# Tuning an antibody Fv against the SsaALP peptidase domain

The target is the peptidase C51 domain of the probable autolysin SsaALP from Staphylococcus aureus: TPTATTGSNGNASSFNHQNLYTAGQCTWYVFDRRAQAGSPISTYWSDAKYWAGNAANDGYQVNNTPSVGSIMQSTPGPYGHVAYVERVNGDGSILISEMNYTYGPYNMNYRTIPASEVSSYAFIH

The starting antibody Fv is: VH: EVQLVQSGAEVKKPGASVKVSCKASGYSFTSSLYHWVRQAPGQGLEWIGYIYPGNGYTTYARKFQGRVTMTADTSTSTVYMELSSLRSEDTAVYYCARSFYVFLNVLAYWGQGTLVTVSS VL: DVQVTQSPSSLSASVGDRVTITCRSSQSPPDPHIEQMASWYLHKPGKAPQLLIYETSNRASGVPDRFSGSGSGTDFTLTISSLQPEDFATYYCQQKHGNTITFGQGTKVEIK

A model of the two together, with the target as the first chain:
């Protein structure tokens, strides 16, 4: 059963902080998914396209190598897109979960990213 | 601990409406989705729709579009499902269920069920 | 509309038997990179449904390890490795397609 998680520093109340990203958007989804997994992030990173830079400024590791629980960031379009890495497969492909990708606001989906494309994305750890 | 407590059984005539309540306990009321699922006698589970109490967003199964309305009262942590133009085939046990919206279709917590009987 | 079909619709089994239930959706996602997932629920008369498996293979809290889930694409499987007396119930798979949640028709597991 999915359960509420404690914060990364052991303070559960600190990552239950209000999610200020726009409801139904990819940023809103990833913020709460990270909180649920116990790896909270800032609610102030703005549009998805800015997350890698803002995460780095906040001391998060950012590189092109996925790990389970990391955030995949891409910059297409005016706002960019973020997703949560659910699994890293043995062939180098990854399974992500995301919102507002195929089915519009409030709709989450899972997607496999082929190994050949993985290095083209930023991952926030 | 999360609990979902539903209103009591209802008996209705065809053409009437019924409004079933589901009171949630816990901090996650406005960060969760509340689903309604029914089971008619001898039948399987049938999803009706959900509401996100955080802003009132709803989604309904096509079969129920136009007949169902879901609402939420954040001050009492209660969600409601109203089904109108009742027919005998709407006789069923109606369940509310909760998911986190990051696990939208993972119905982890369920109410006890509310029997709605539609008889002429 | 997407239909989700379980097989079998019912079965008779003895304590200790291995039980396998399959779940198949009528449609693949329109984007070939989208991965479907399944959830599984147990339902006994007079009780609320109980989540067993989510995200295809994850056991819910408190669910014994004799329950396992697998699958991909349109086809998913619930396995009970050694059936126990408390496992005689109806099992439902559930999939999500877009904003629509669909339950299978159910599989009733009865004592032989």
């Amino acid at each position: 059963t999915p359960t509420a998680t404690t914060g990364s520093n052991g303070n559960a109340s600190s990552f239950n902080h209000q999610n200020l990203y726009t409801a139904g958007q990819c940023t809103w989804y990833v913020f709460d998914r990270r909180a649920q997994a116990g790896s909270p992030i800032s609610t102030y990173w703005s549009d998805a396209k800015y997350w890698a830079g803002n995460a780095a400024n906040d001391g998060y590791q950012v590189n092109n190598t996925p790990s389970v629980g990391s955030i995949m960031q891409s910059t297409p379009g005016p706002y960019g897109h973020v997703a949560y890495v659910e699994r890293v497969n043995g062939d180098g492909s990854i399974l992500i979960s995301e919102m507002n990708y195929t089915y519009g606001p409030y709709n989450m989906n899972y997607r496999t990213i082929p190994a050949s494309e993985v290095s083209s994305y930023a991952f926030i750890h | 601990e999360v609990q979902l407590v539903q209103s009591g059984a209802e008996v209705k005539k065809p053409g009437a409406s019924v409004k079933v309540s589901c009171k949630a306990s816990g901090y996650s009321f406005t960060s969760s989705l509340y689903h309604w699922v029914r089971q008619a006698p001898g039948q399987g589970l049938e999803w009706i729709g959900y509401i996100y109490p955080g802003n009132g967003y709803t989604t309904y199964a096509r079969k129920f579009q136009g007949r169902v309305t879901m609402t939420a009262d954040t001050s009492t942590s209660t969600v409601y499902m109203e089904l109108s133009s009742l027919r005998s085939e709407d006789t069923a046990v109606y369940y509310c269920a909760r998911s986190f919206y990051v696990f939208l279709n993972v119905l982890a917590y369920w109410g006890q069920g509310t029997l709605v009987t539609v008889s002429s | 509309d997407v239909q989700v079909t379980q097989s079998p619709s019912s079965l008779s089994a003895s304590v200790g038997d291995r039980v396998t239930i399959t779940c198949r959706s009528s449609q693949s996602p329109p984007d070939p990179h989208i991965e479907q997932m399944a959830s599984w629920y147990l339902h006994k008369p007079g009780k609320a449904p109980q989540l067993l498996i989510y995200e295809t293979s994850n056991r819910a809290s408190g669910v014994p390890d004799r329950f396992s889930g697998s699958g991909s694409g349109t086809d998913f499987t619930l396995t009970i490795s050694s059936l126990q007396p408390e496992d005689f119930a109806t099992y439902y798979c559930q999939q999500k397609h877009g904003n629509t949640i669909t339950f299978g028709q159910g599989t009733k597991v009865e004592i032989k």

Binder residues carry H: or L: for the heavy or light chain, and target residues have no prefix. Numbering runs sequentially along each chain rather than following an antibody scheme.

At the start, the heavy chain meets helical residues W28, Y29, D32, R33 and Q36, loop residue Y106 and the target's N-terminus. The light chain lies mainly along N107 to T112, much of which is a strand. All structures and binding changes here are computed predictions, with nothing measured in a laboratory. Each trial modifies the parent sequence, meaning the best design so far.

## Trial 1

Problem: What follows from A to D at position H:108 and H to N at position L:33? The alanine grazes T1; the histidine contacts R111 and pairs backbones with T112.

Solution: Predicted affinity holds about level, and the parent sequence stays. H:D108 hydrogen-bonds to the A4 backbone, while L:N33 keeps R111 but loses the T112 bond. Gain and loss may cancel.

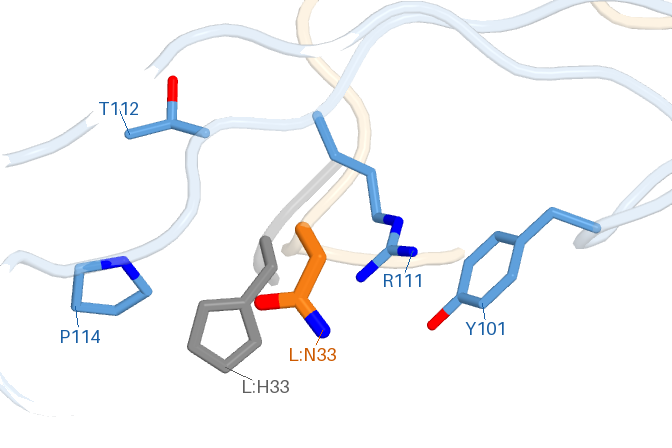
H to N at position L:33 near R111 and T112, with the old side chain gray, the new orange and target residues blue. These views use one predicted model apiece and draw its polar contacts as dashes; the discussion ignores those that don't recur across predictions.

## Trial 2

Problem: How do N to D at position H:55, A to D at position H:108 and N to S at position L:99 fare? The asparagines hydrogen-bond to Y106 and N107 respectively, and the alanine grazes T1.

Solution: The set is predicted to be harmless but is not kept. H:D55 preserves the Y106 bond, H:D108 has no steady partner, and L:S99 only brushes N107. New N-terminal contacts may compensate.

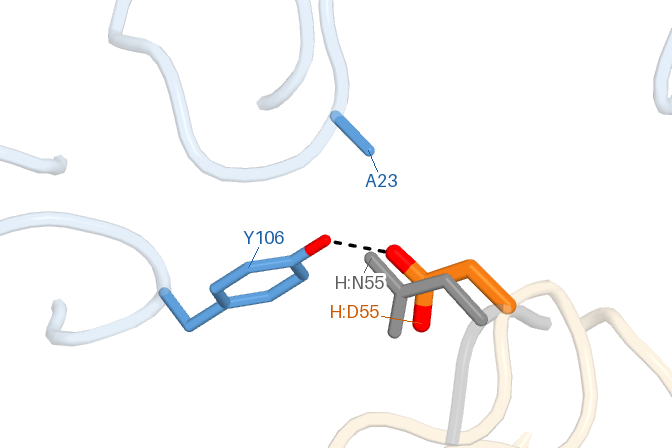
N to D at position H:55, with A23 and Y106.

## Trial 3

Problem: What comes of V to E at position H:102, I to M at position L:34 and M to Y at position L:37? The valine touches Y29, D32 and R33; the isoleucine T102, Y103 and N109; the methionine L95 and Y110.

Solution: Predicted affinity falls sharply, so the parent sequence stays. The binder cannot be placed reliably, leaving no contacts to interpret. Repulsion from D32 or crowding by the tyrosine is conceivable.

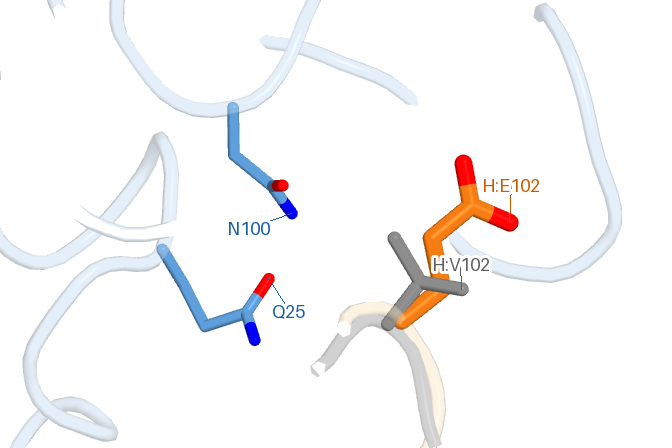
V to E at position H:102, with Q25 and N100 and the old binder laid onto the new pose.

## Trial 4

Problem: What happens with L to F at position H:33, N to D at position H:55 and A to D at position H:108? The leucine lacks a steady partner, the asparagine bonds to Y106, and the alanine grazes T1.

Solution: This variant is predicted to bind better and becomes the parent sequence. H:F33 rests against W28 and Y106, H:D55 keeps its bond, and H:D108 makes no lasting contact. Added aromatic packing is a plausible reason, though no trial isolates it.

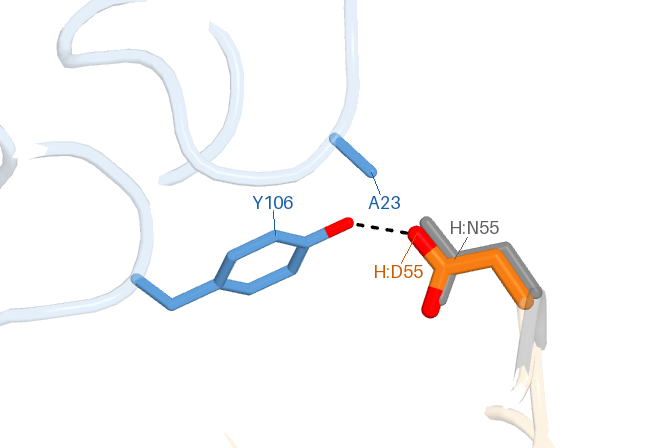
N to D at position H:55, alongside A23 and Y106.

## Trial 5

Problem: What do V to Q at position H:102, N to I at position H:105 and H to E at position L:33 do? The valine contacts Y29 and D32, the asparagine skims M108 and Y110, and the histidine meets R111.

Solution: The variant underperforms in silico and is dropped. H:Q102 reaches R33 and Y110, H:I105 touches Y110, and L:E33 bonds to Y101 and forms a salt bridge with R111. However, H:F33 leaves W28 and Y106, perhaps outweighing those gains.

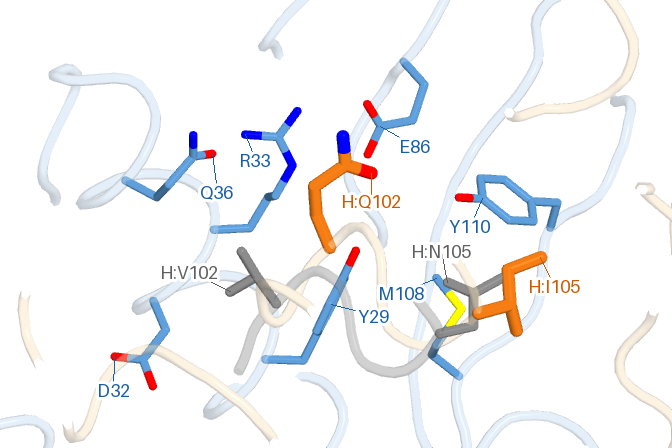
V to Q at position H:102 and N to I at position H:105, with D32, R33 and Y110.

## Trial 6

Problem: How does the interface respond to Y to R at position H:101 and I to F at position L:34? The tyrosine lies against D32, the isoleucine against the target's Y101, Y103 and N109.

Solution: Predicted affinity rises, and both substitutions carry forward. H:R101 contacts W28 and forms a salt bridge with D32, while L:F34 adds R111. Arginine plausibly suits an acid beside an aromatic ring, but either substitution could be responsible.

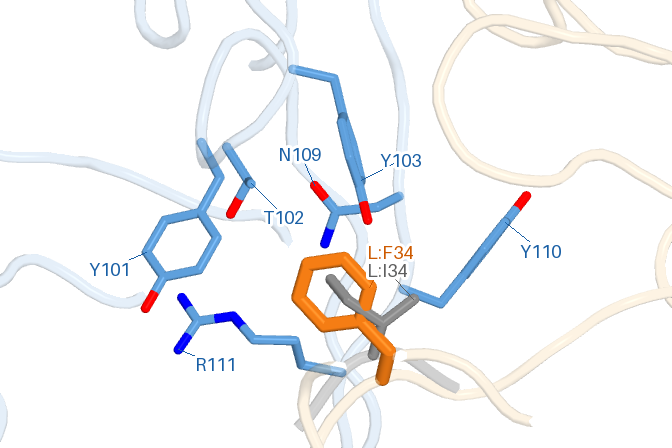
I to F at position L:34, with Y101, Y103, N109 and R111.

## Trial 7

Problem: What results from L to P at position H:104, H to N at position L:33 and F to I at position L:34? The leucine skims Y106 to M108, the histidine meets R111, T112 and P114, and the phenylalanine touches Y101, Y103, N109 and R111.

Solution: Expected to be a stronger binder, this becomes the parent sequence. H:P104 settles against M108, L:N33 keeps R111 and the T112 backbone bond, and L:I34 retains only N109. Proline may stiffen CDR-H3 favorably; the contacts alone do not explain the gain.

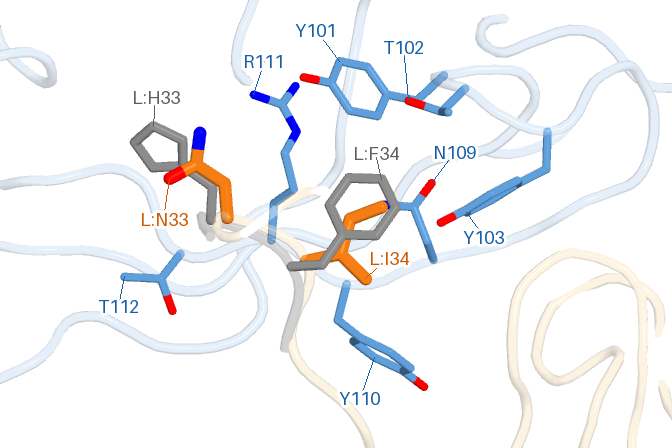
F to I at position L:34 and H to N at position L:33, with N109, R111 and T112.

## Trial 8

Problem: What about Y to I at position H:57, I to M at position L:34 and E to M at position L:35? The tyrosine touches Y106 and the isoleucine N109. The glutamate spans L95 and Y110 to T112, hydrogen-bonding to T112.

Solution: The combination is predicted to be harmful and is discarded. H:I57 keeps Y106, and L:M34 shifts to Y101 and T102. L:M35 retains L95 and backbone pairing with Y110 but loses the T112 bond, a possible cost of removing the carboxylate.

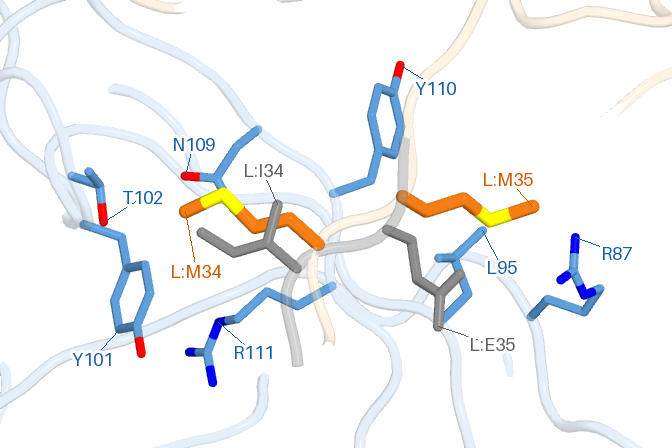
E to M at position L:35 and I to M at position L:34, with L95, Y101, T102 and Y110.

## Trial 9

Problem: Where do V to E at position H:102, D to M at position H:108 and M to L at position L:37 lead? The valine contacts D32, R33 and Q36, the aspartate nothing steadily, and the methionine L95 and Y110.

Solution: Predicted affinity falls, and none is retained. H:E102 keeps the valine's neighbors, H:M108 reaches P2, and L:L37 loses L95. An acid beside D32 may be unfavorable, consistent with trial 3, although both trials also replace L:M37.

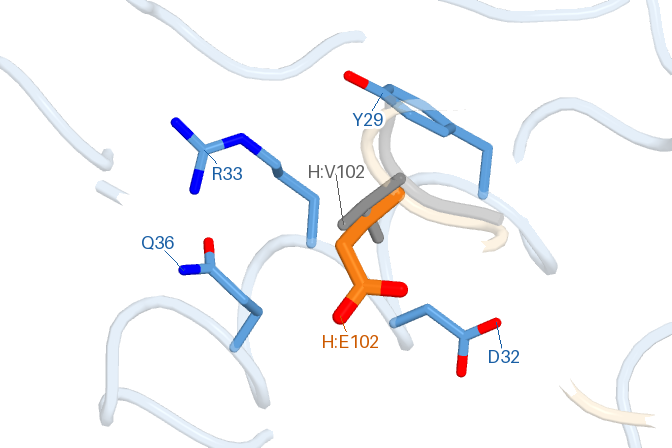
V to E at position H:102, with D32, R33 and Q36.

## Trial 10

Problem: What is the effect of D to V at position L:31, Y to F at position L:54 and N to V at position L:99? The aspartate brushes Y101 and T102, the framework tyrosine has no steady partner, and the asparagine bonds to N107.

Solution: The variant roughly ties in silico and is not adopted. Both valines touch Y103, and L:F54 meets N9. Nonpolar packing may offset the lost N107 bond.

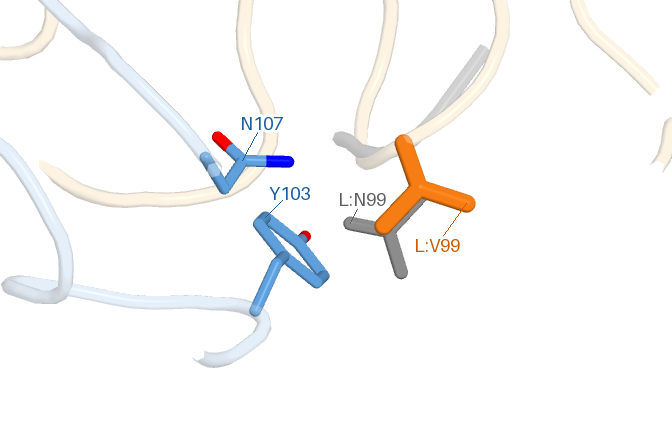
N to V at position L:99, with Y103 and N107.

## Trial 11

Problem: How do R to S at position H:101 and L to F at position H:107 play out? The arginine engages W28 and D32; the leucine makes no lasting target contact.

Solution: Predicted binding is essentially unchanged, and the parent sequence stands. H:S101 touches W28 and hydrogen-bonds to D32, while H:F107 remains unengaged. A hydrogen bond apparently can replace the salt bridge.

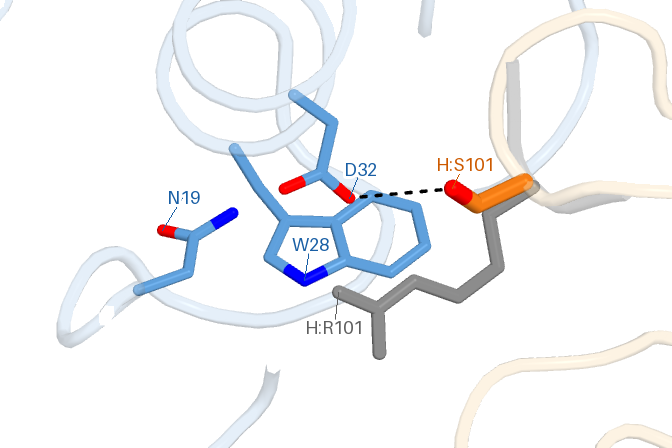
R to S at position H:101, with W28 and D32.

## Trial 12

Problem: What follows from F to V at position H:33 and N to F at position L:99? The phenylalanine lies against W28 and Y106, and the asparagine bonds to N107.

Solution: This design is expected to be a weaker binder and is set aside. H:V33 loses its target contacts, and L:F99 trades N107 for Y103. Trial 10 tolerates a similar trade, so suspicion falls on valine's short reach, without proof.

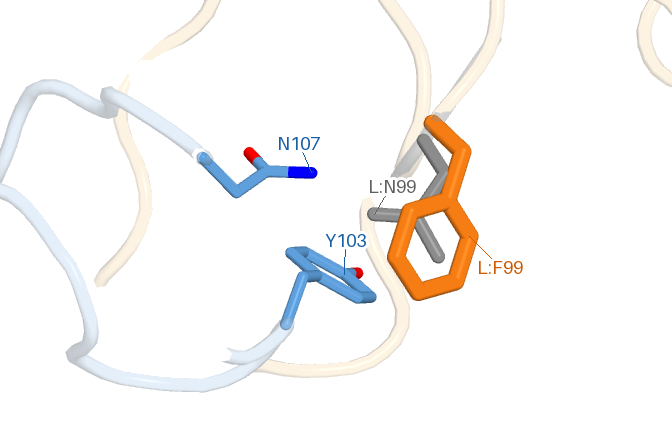
N to F at position L:99, with Y103 and N107.

## Trial 13

Problem: What comes of F to I at position H:100, D to H at position H:108 and K to Q at position L:96? Only the lysine has steady partners, bonding to N107 and the M108 backbone.

Solution: The variant is predicted to bind worse and is not kept. The new heavy-chain residues stay unengaged, and L:Q96 holds only M108. Losing N107 may matter, as may looser L:E35 packing against R111 and T112.

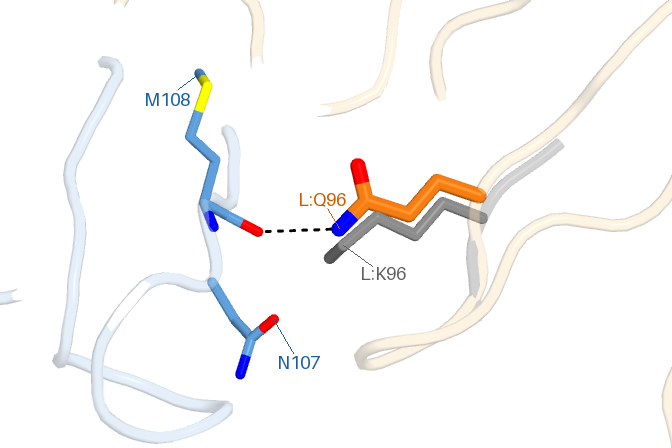
K to Q at position L:96, with N107 and M108.

## Trial 14

Problem: What happens with Y to L at position H:52, F to E at position H:100 and R to S at position H:101? The tyrosine contacts W28 and Y106, the phenylalanine nothing steadily, and the arginine W28 and D32.

Solution: Predicted affinity probably falls, so the parent sequence stays. H:E100 grazes Q36, and H:S101 keeps W28 and D32. H:L52 holds Y106, but both it and H:F33 lose W28, suggesting a loosened aromatic cluster.

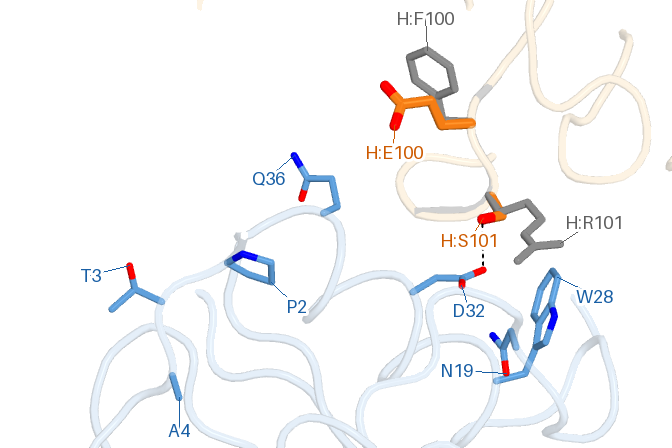
R to S at position H:101 and F to E at position H:100, with W28, D32 and Q36.

## Trial 15

Problem: How do Y to I at position H:57, R to L at position H:101 and N to H at position L:99 fare? The tyrosine meets Y106, the arginine W28 and D32, and the asparagine N107.

Solution: Together they underperform in silico and are dropped. H:I57 keeps Y106, and L:H99 bonds to N107 while adding Y103. H:L101 touches W28 but offers D32 no polar partner. That may contribute, as may losing the H:57 ring, which trial 8 also removes.

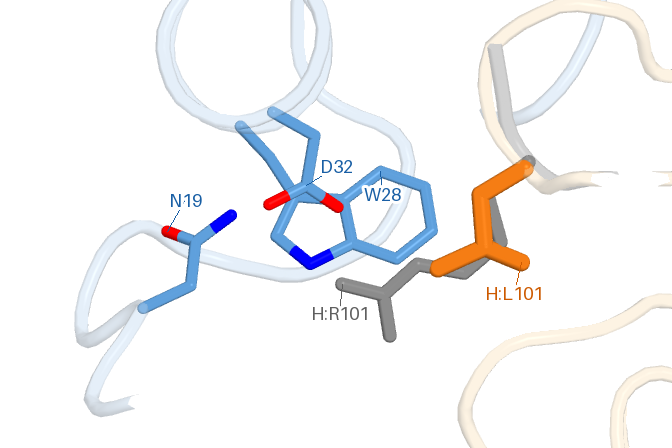
R to L at position H:101, with W28 and D32.

## Trial 16

Problem: What do R to S at position H:101, P to L at position H:104 and D to A at position H:108 do? The arginine engages W28 and D32, the proline M108, and the aspartate nothing steadily.

Solution: They are predicted to be harmless, and the parent sequence remains. H:S101 bonds to D32 and touches F15 and W28, H:L104 meets Y106, and H:A108 skims P2. Neither proline nor aspartate appears essential here.

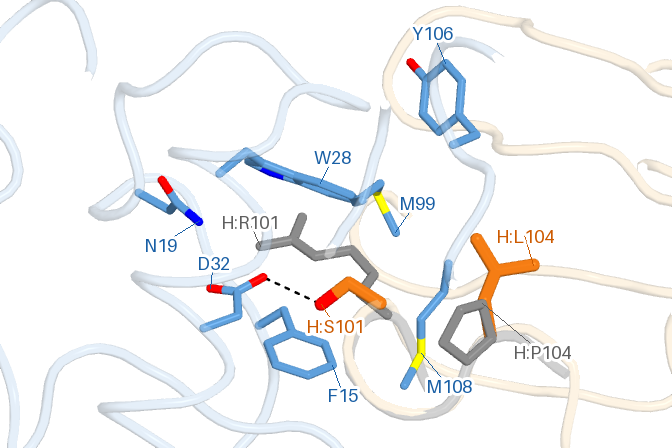
R to S at position H:101 and P to L at position H:104, with W28, D32, Y106 and M108.

## Trial 17

Problem: What results from N to T at position L:33 and G to L at position L:98? Their backbones bond to T112 and N107 respectively, and the asparagine also touches R111.

Solution: Predicted affinity stays about the same, and neither is adopted. L:T33 preserves its contacts, plausibly because backbone pairing accepts various side chains. L:L98 reaches Y103, perhaps balancing the N107 bonds lost there and at L:N99.

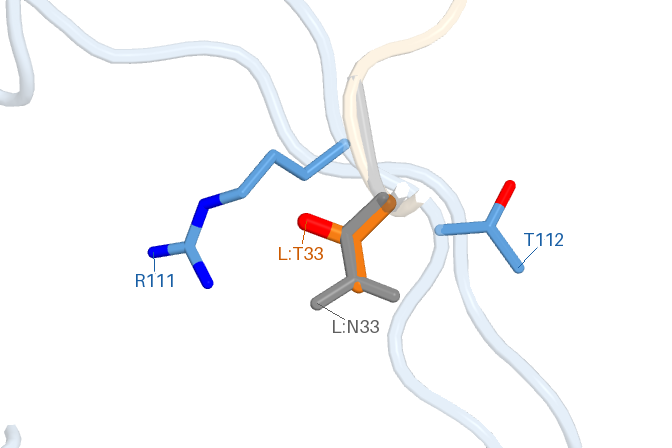
N to T at position L:33, with R111 and T112.

## Trial 18

Problem: Where do F to P at position H:100 and R to S at position H:101 lead? The phenylalanine lacks a steady partner, while the arginine engages W28 and D32.

Solution: In silico the variant roughly matches the parent sequence, which stays. H:P100 is likewise unengaged, and H:S101 again touches W28 and bonds to D32, which may suffice.

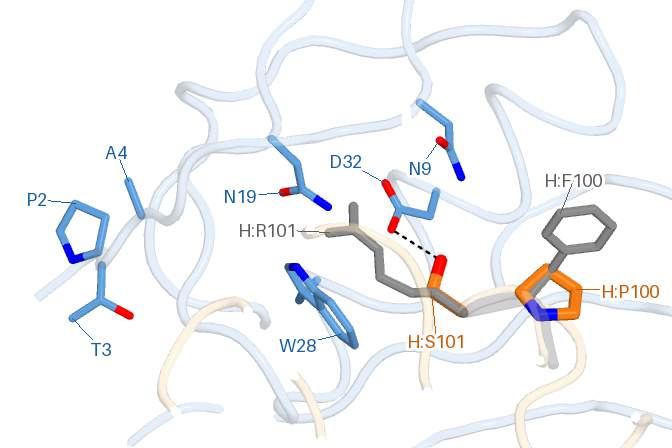
R to S at position H:101 and F to P at position H:100, with W28 and D32.

## Trial 19

Problem: What about R to S at position H:101 with N to S at position L:99? The arginine engages W28 and D32, and the asparagine bonds to N107.

Solution: The pair is predicted to bind worse and is discarded. H:S101 keeps its partners, but L:S99 scarcely reaches N107, and L:K96 loses its N107 bond too. A weakened N107 network is a plausible cause, though trial 2 tolerates L:S99 in another background.

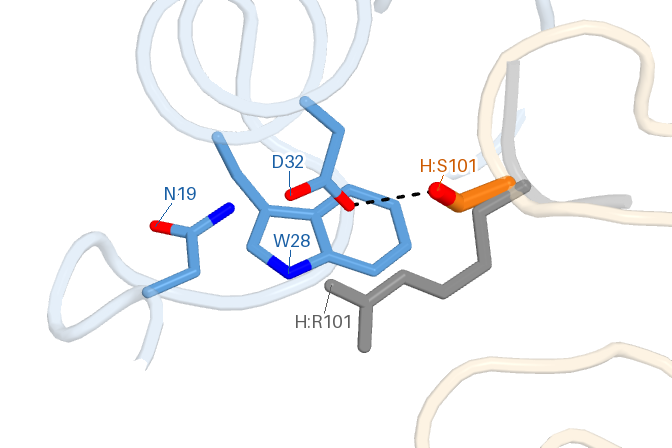
R to S at position H:101, with N19, W28 and D32.

## What this target wants

The best design comes from trial 7 and is predicted to bind far better than the start: VH: EVQLVQSGAEVKKPGASVKVSCKASGYSFTSSFYHWVRQAPGQGLEWIGYIYPGDGYTTYARKFQGRVTMTADTSTSTVYMELSSLRSEDTAVYYCARSFRVFPNVLDYWGQGTLVTVSS VL: DVQVTQSPSSLSASVGDRVTITCRSSQSPPDPNIEQMASWYLHKPGKAPQLLIYETSNRASGVPDRFSGSGSGTDFTLTISSLQPEDFATYYCQQKHGNTITFGQGTKVEIK

It differs from the start by H:F33, H:D55, H:R101, H:P104, H:D108 and L:N33.

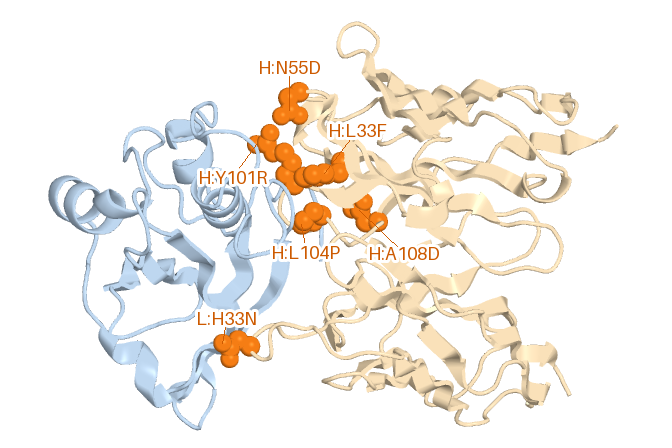
The final complex, with the target pale blue, the binder pale orange and side chains that differ from the start as orange spheres.

Because substitutions come in groups, individual preferences remain inferences. On the heavy chain, the predictions favor aromatic rings at H:33, H:52 and H:57 around W28 and Y106, with a hydrogen-bonding residue at H:55. They favor a polar partner for D32 at H:101, either arginine or serine, and a small nonpolar valine at H:102 against the helix.

On the light chain, they favor backbone pairing with the target strand through L:33 and L:35, glutamate at L:35 for T112, and methionine at L:37 against L95 and Y110. Lysine at L:96 and asparagine at L:99 supply hydrogen bonds to N107, although nonpolar contact with Y103 sometimes appears to compensate for the asparagine's bond.

The predictions disfavor designs that put glutamate or glutamine at H:102, place leucine at H:101, or strip rings from the aromatic cluster. Extra contacts with the target's N-terminal stretch bring no evident gain in predicted affinity.